# Designing a minibinder for a Streptomyces SseB domain protein

The target is an SseB protein N-terminal domain-containing protein from Streptomyces.

Target sequence, possibly a single domain: MSLADEVAAAHAGEPNPAALVGEFRRTPVLMPLVNDSLMSAELSGIRWLYAFSDEQELARFAMSRGAARDAELPYARAVGARLLDVVIPAIEGPAGVVLDAGSAQGMVFPPVSGIVPDSVAIDLTEPGPTASGPGAPVSGGAA

Starting binder sequence: QNYLKNFPLRKLSLREAYERLVAAGQYPEAEAEEEEDESDNSPVARLIRIAKRLAKAPATGVKV

A model of the two together, with the target as the first chain:
Amino acid sequence: MSLADEVAAAHAGEPNPAALVGEFRRTPVLMPLVNDSLMSAELSGIRWLYAFSDEQELARFAMSRGAARDAELPYARAVGARLLDVVIPAIEGPAGVVLDAGSAQGMVFPPVSGIVPDSVAIDLTEPGPTASGPGAPVSGGAA
Amino acid sequence: QNYLKNFPLRKLSLREAYERLVAAGQYPEAEAEEEEDESDNSPVARLIRIAKRLAKAPATGVKV
Repeated sequence: MSLADEVAAAHAGEPNPAALVGEFRRTPVLMPLVNDSLMSAELSGIRWLYAFSDEQELARFAMSRGAARDAELPYARAVGARLLDVVIPAIEGPAGVVLDAGSAQGMVFPPVSGIVPDSVAIDLTEPGPTASGPGAPVSGGAA
Repeated sequence: QNYLKNFPLRKLSLREAYERLVAAGQYPEAEAEEEEDESDNSPVARLIRIAKRLAKAPATGVKV
């Protein structure tokens, strides 16, 4: 099963989170640049890196945001595992990935256990009284 | 500090990408947000809404 298949299943209401993350980790993705740095946005206290499954998805995103049709867009390429294991931990504060933003098949990978390394997972490293991830069984009540 | 030096860098020609979409009958989304279903509060629907909001969010380069 491919990343596209797992994303489509999630959109149909049948997500398989472990398979979705596993496919993302082994899939090359494209990361557009802003001022020679990886494109990101902040939403709800999380820094989201933009990743695209191919050039057509990146192009659709850029055009939807008003990019000129004759523009050339610089981007970096890496497998999703490098984003999750290397880039995300290097960012100050909580960070995740948005895949194919602007597409009907868009998806996010939030900074929680099972997705990002435990050292930067907000459900493990920020022990505030409400540090609960959706669907995570970890209570975090232990000292 | 410049983590991008360790990543393959490429350029995307939007003119060529647009021509490929037209040839394939897959035009850029004129209605990229044709249906926002805010009544669905399932966990996966919430993640999908985050992705949709990020499509419009102001973007900046991230420091590593």

All structures and binding outcomes here are computed predictions, not measurements.

## The two strands and neighboring helices

The first candidate puts isoleucine in place of Val62, a second-strand residue touching target Leu38, Ser40, Arg47, Leu49 and Ile91. Computed against the starting design, the swap is flat for binding and is not kept. Isoleucine retains the backbone hydrogen bond to target Leu38 and every neighbor but Leu49, so its extra carbon seems to add little.

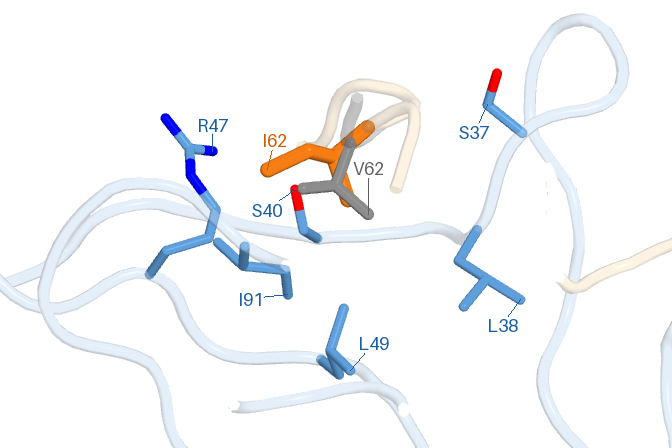
Isoleucine (orange) in place of binder Val62 (gray), with target Leu38, Ser40, Arg47, Leu49 and Ile91 in blue. Here and below, any dashes link polar atoms that lie close in one sampled model; the text counts only contacts that most of the models share.

Next come tyrosine in place of Leu12, asparagine in place of Ile48 and leucine in place of Ile50. First-strand Leu12 nestles among target Glu55, Leu58, Ala59, Leu73 and Tyr75; on the second helix, Ile48 meets target His11, and Ile50 meets target Trp48 and Val108. The predicted outcome is a steep decline in binding. No reliable complex emerges; tyrosine may overfill its pocket, but the swaps cannot be separated.

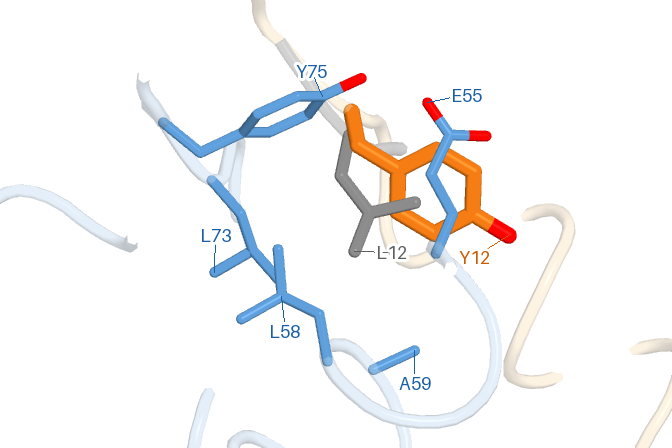
Tyrosine in place of binder Leu12, with target Glu55, Leu58, Ala59, Leu73 and Tyr75.

First-strand Leu9 rests on target Ala76. If glutamine in place of Leu9 is tested, it is expected to come out ahead of the starting design. Glutamine touches the same alanine, and a few contacts elsewhere disappear, so contacts do not explain the gain. This candidate becomes the best design so far.

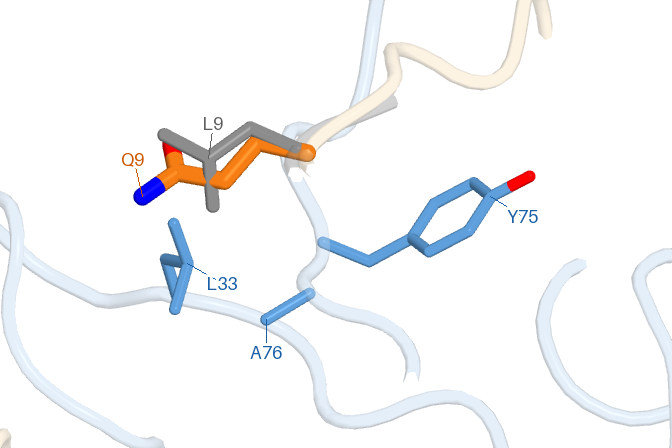
Glutamine in place of binder Leu9, with target Leu33, Tyr75 and Ala76.

On the first helix, Leu14 contacts target Ala59, Ala62, Met63, Ala71 and Leu73. With isoleucine in place of Leu14, the complex is predicted to form about as readily. The branched side chain gives up target Ala59 and Ala62 but reaches Arg69, apparently an even trade. Leucine stays.

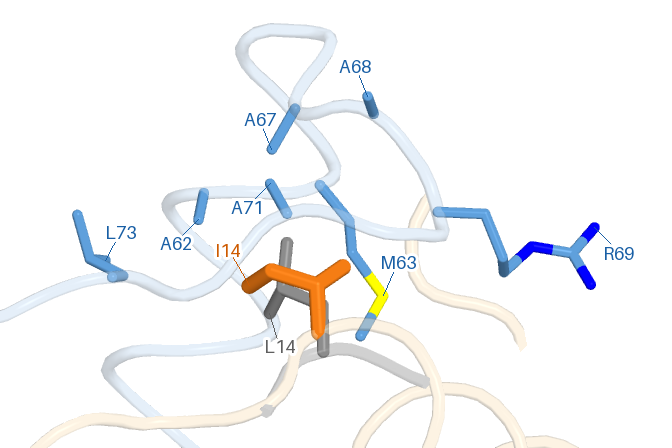
Isoleucine in place of binder Leu14, with target Ala62, Met63, Arg69, Ala71 and Leu73.

Serine in place of Thr60 trims a second-strand residue that hydrogen-bonds to target Ser40. Against the best design so far, computed binding is flat. Those bonds use the binder's backbone and persist, which probably makes the lost methyl group dispensable. Threonine is retained.

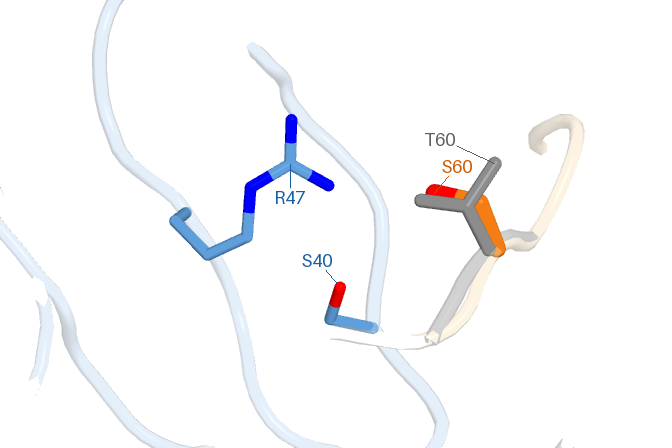
Serine in place of binder Thr60, with target Ser40 and Arg47.

The binder next receives serine in place of Gln9, which lies against target Ala76. The outcome is a decline in predicted binding. Serine only grazes target Leu33 and Tyr75, and binder Pro8 loses its backbone hydrogen bond to target Arg77. A longer side chain may help seat this strand.

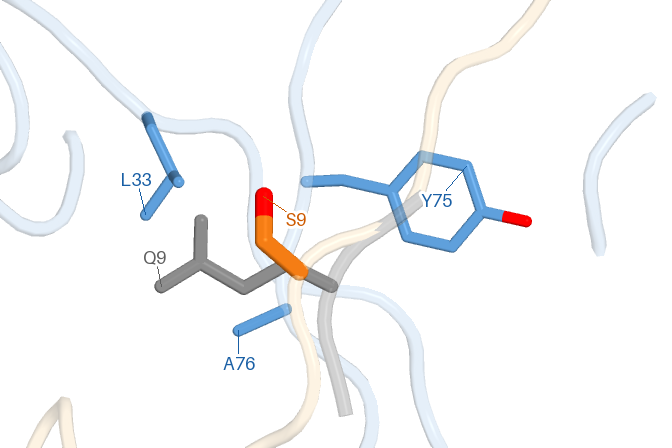
Serine in place of binder Gln9, with target Leu33, Tyr75 and Ala76.

## The helix faces and strand edges

This candidate has glutamine in place of Arg15, whose backbone bonds to target Arg69, and tryptophan in place of Leu47, a second-helix residue touching target Val108 and Pro110. It is expected to finish behind the best design so far. The backbone bond survives and tryptophan adds target Met107 and Ile115, while binder Leu14 loses its packing against target Ala71. Broader contact need not mean a better fit, though the responsible swap is unclear.

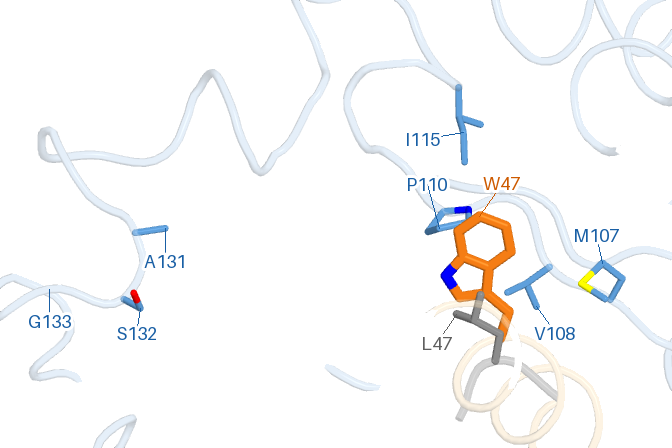
Tryptophan in place of binder Leu47, with target Met107, Val108, Pro110 and Ile115.

First-helix Tyr18 lies against target Met63 and Arg69, while second-helix Arg53 skims target Leu43. With aspartate in place of Tyr18 and isoleucine in place of Arg53, the complex is predicted to form less readily. Aspartate still touches target Met63 and makes a salt bridge with Arg69, and isoleucine settles against Leu43. The new charge pair may not repay the loss of an aromatic ring, but neither swap is isolated.

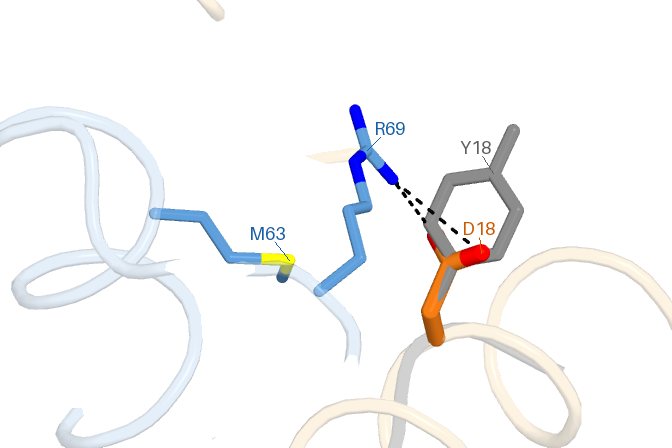
Aspartate in place of binder Tyr18, with target Met63 and Arg69.

Three strand swaps come together: leucine in place of Gln9, glycine in place of Arg10 and glutamate in place of Thr60. The old residues meet target Ala76, Tyr75 and Ser40, respectively. Computed against the best design so far, the outcome is neutral for binding, and none is kept. Backbone bonds hold; glycine loses the packing against target Tyr75, while glutamate gains a salt bridge to target Arg47. Gains and losses may cancel.

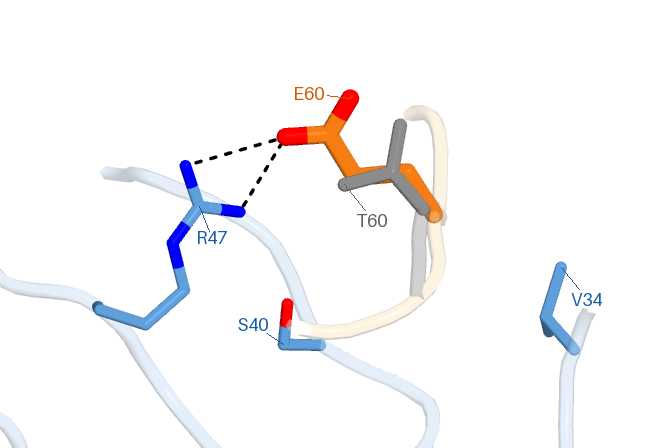
Glutamate in place of binder Thr60, with target Val34, Ser40 and Arg47.

Second-helix Leu54 sits among target Leu43, Trp48 and Val98, its backbone bonded to target Tyr50. The swap is phenylalanine in place of Leu54, and the outcome is a large drop in predicted binding. The binder can no longer be placed with confidence, suggesting that this hydrophobic pocket cannot accommodate a rigid ring.

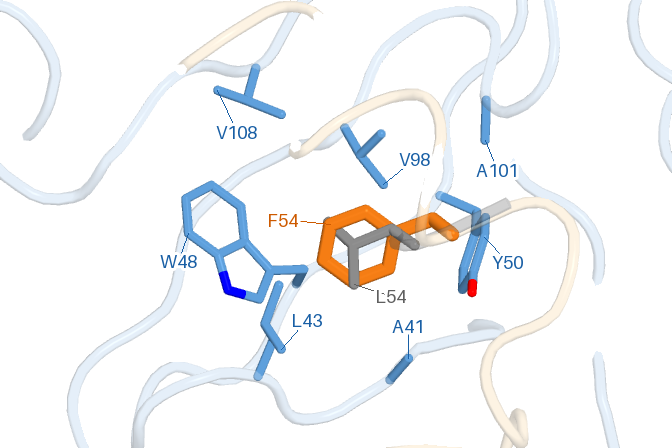
Phenylalanine in place of binder Leu54, with target Leu43, Trp48, Tyr50 and Val98.

Another candidate combines lysine in place of Leu47, glycine in place of Ala51 and arginine in place of Lys63. Leu47 touches target Val108 and Pro110, Ala51 touches target Gly106 and Met107, and Lys63, in the tail, brushes target Ser37. The combination is expected to trail the best design so far. The new lysine keeps only target Val108, while glycine and arginine make glancing contacts. Thinner packing and glycine's tendency to loosen helices are plausible causes.

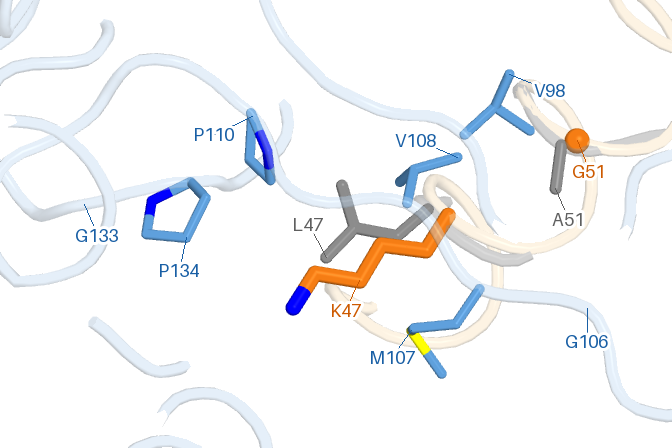
Lysine and glycine in place of binder Leu47 and Ala51, with target Gly106, Met107, Val108 and Pro110.

## The first-strand pocket and the second helix

Now the binder takes arginine in place of Leu12, glutamine in place of Leu21 and asparagine in place of Ala59. Leu12 fills the pocket by target Leu58, first-helix Leu21 meets target Gln56 and Arg60, and binder Ala59, in a loop, touches target Met39. The modelled complex forms less readily. Arginine makes a salt bridge with target Glu55 but abandons the other pocket packing, and glutamine hardly reaches the target. Asparagine adds hydrogen bonds to target Ser40, Tyr50 and Arg65, yet the lost hydrophobic packing seems to matter more.

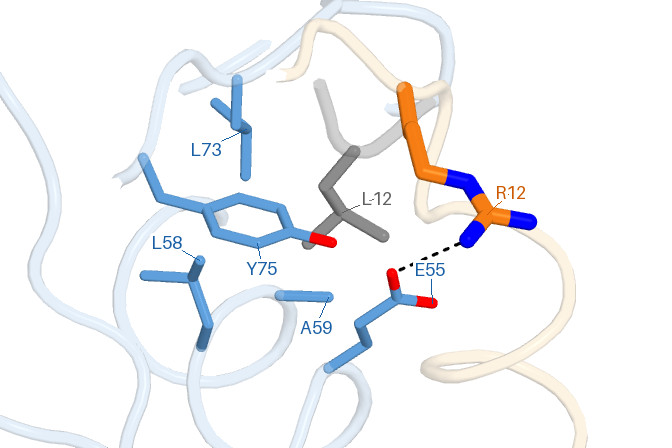
Arginine in place of binder Leu12, with target Glu55, Leu58, Leu73 and Tyr75.

Methionine in place of Leu12, in that same pocket, accompanies tryptophan in place of Val44, a second-helix residue touching target Ala10. Against the best design so far, the computed effect on binding is negative. Methionine preserves leucine's contacts, while tryptophan bonds to the backbone of target Ala10 and reaches Pro15, Leu20 and Met107. These contacts leave the decline unexplained.

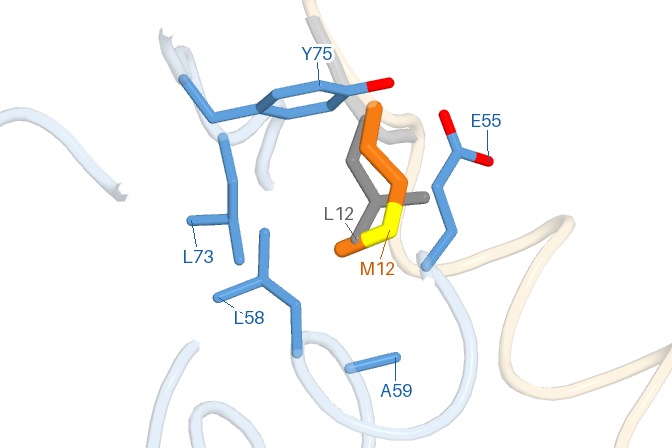
Methionine in place of binder Leu12, with target Glu55, Leu58, Leu73 and Tyr75.

The next swaps are tryptophan in place of Leu12, beside target Leu58 and Leu73, and phenylalanine in place of Ile50, beside target Trp48 and Val108. The outcome is a sharp fall in predicted binding. There is no dependable bound structure to inspect, but either ring could crowd its site.

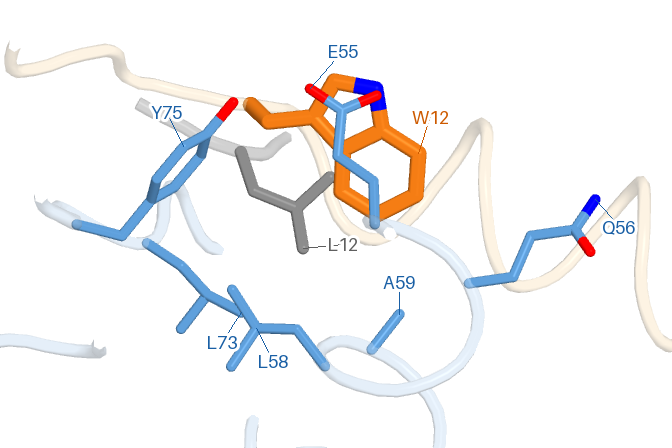
Tryptophan in place of binder Leu12, with target Glu55, Gln56, Leu58, Leu73 and Tyr75.

If phenylalanine in place of Val44, the neighbor of target Ala10, is tested alone, it is expected to come out behind the best design so far. The ring adds target His11 and Met107, but binder Ala51 loses target Gly106 and binder Pro28 loses target Met63. Bulk here may shift the binder, which would also fit the earlier tryptophan at position 44.

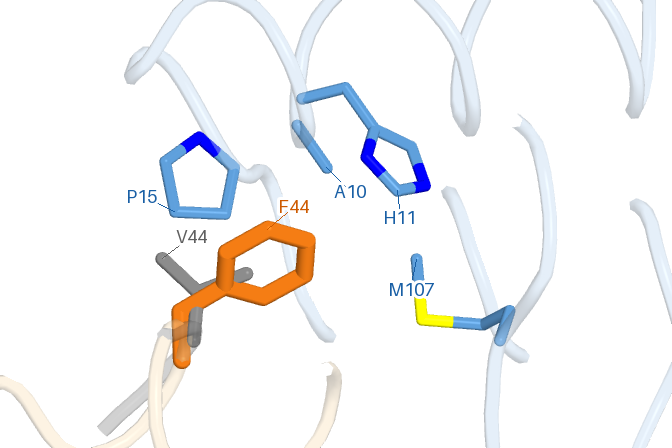
Phenylalanine in place of binder Val44, with target Ala10, His11, Pro15 and Met107.

## The first helix, second strand and N-terminal loop

Binder Leu21 touches target Gln56 and Arg60, and binder Thr60 bonds to target Ser40. With methionine in place of Leu21 and valine in place of Thr60, the complex is predicted to form more readily. Methionine extends along the target helix to Ala59 and Met63, while valine preserves the backbone bonds. Methionine's flexible reach, valine's preference for strands, or both may help. Both swaps are carried forward.

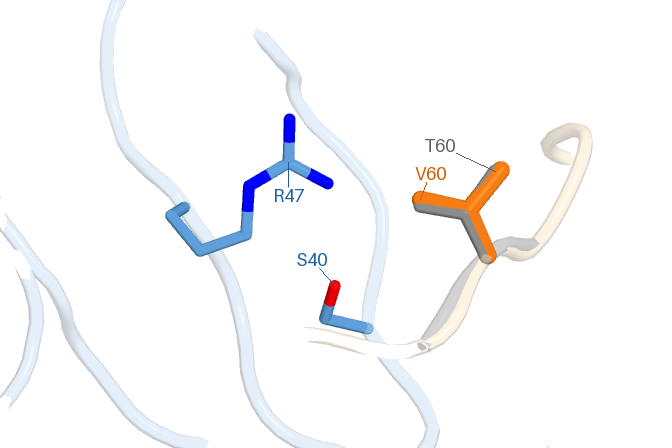
Valine in place of binder Thr60, with target Ser40 and Arg47.

To that design come leucine in place of Tyr3, glutamine in place of Asn6 and isoleucine in place of Val62. In the N-terminal loop, Tyr3 touches target Val86 and Ala90, and Asn6 scarcely reaches target Arg82; Val62 meets target Leu38, Ser40, Arg47 and Ile91. Computed against the best design so far, the outcome is positive for binding, and all three are kept. Leucine retains only target Val86, isoleucine loses target Ser40, and the longer glutamine hydrogen-bonds to target Arg82. Since isoleucine alone was neutral earlier, the loop swaps are likelier contributors, though neither is isolated.

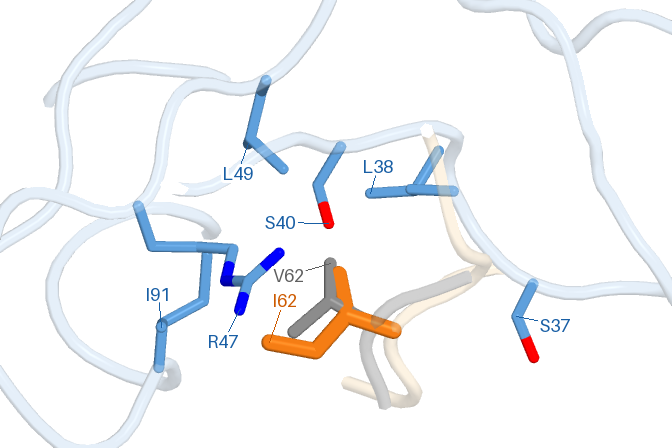
Isoleucine in place of binder Val62, with target Leu38, Ser40, Arg47 and Ile91.

## The whole interface

This last candidate is the best overall, carrying Leu3, Gln6, Gln9, Met21, Val60 and Ile62. It is predicted to be far better than the start, with a confidently modelled interface.

Final binder sequence: QNLLKQFPQRKLSLREAYERMVAAGQYPEAEAEEEEDESDNSPVARLIRIAKRLAKAPAVGIKV

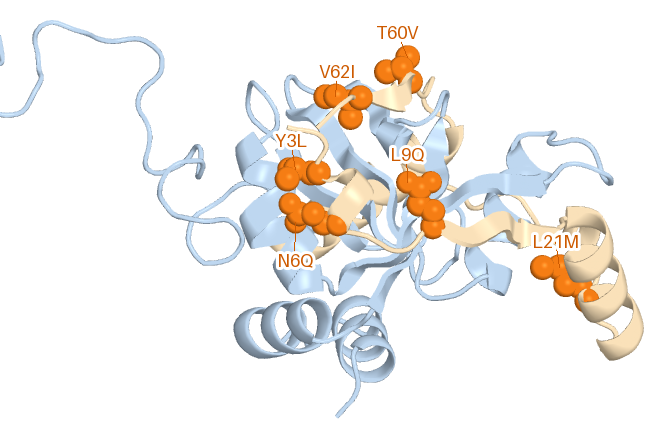
The final complex, with the target pale blue, the binder pale orange and side chains that differ from the start as orange spheres.

The predictions favor a binder anchored by backbone pairing: positions 8, 10 and 12 with target Arg77, Tyr75 and Leu73, and positions 60 and 62 with target Ser40 and Leu38. They favor moderate aliphatic side chains for packing, with leucine at binder positions 12, 47 and 54, leucine or isoleucine at 14, valine at 44, and valine or isoleucine at 62. Glutamine is preferred at 9. Binder Met21 with Val60, and Leu3 with Gln6 and Ile62, are favored as groups.

The clearest things to avoid are phenylalanine at 54, aromatic bulk at 44 and serine at 9. Combined swaps also argue, less directly, against rings at 12 and 50, replacing binder Tyr18 or Ala51, and trading hydrophobic packing for salt bridges.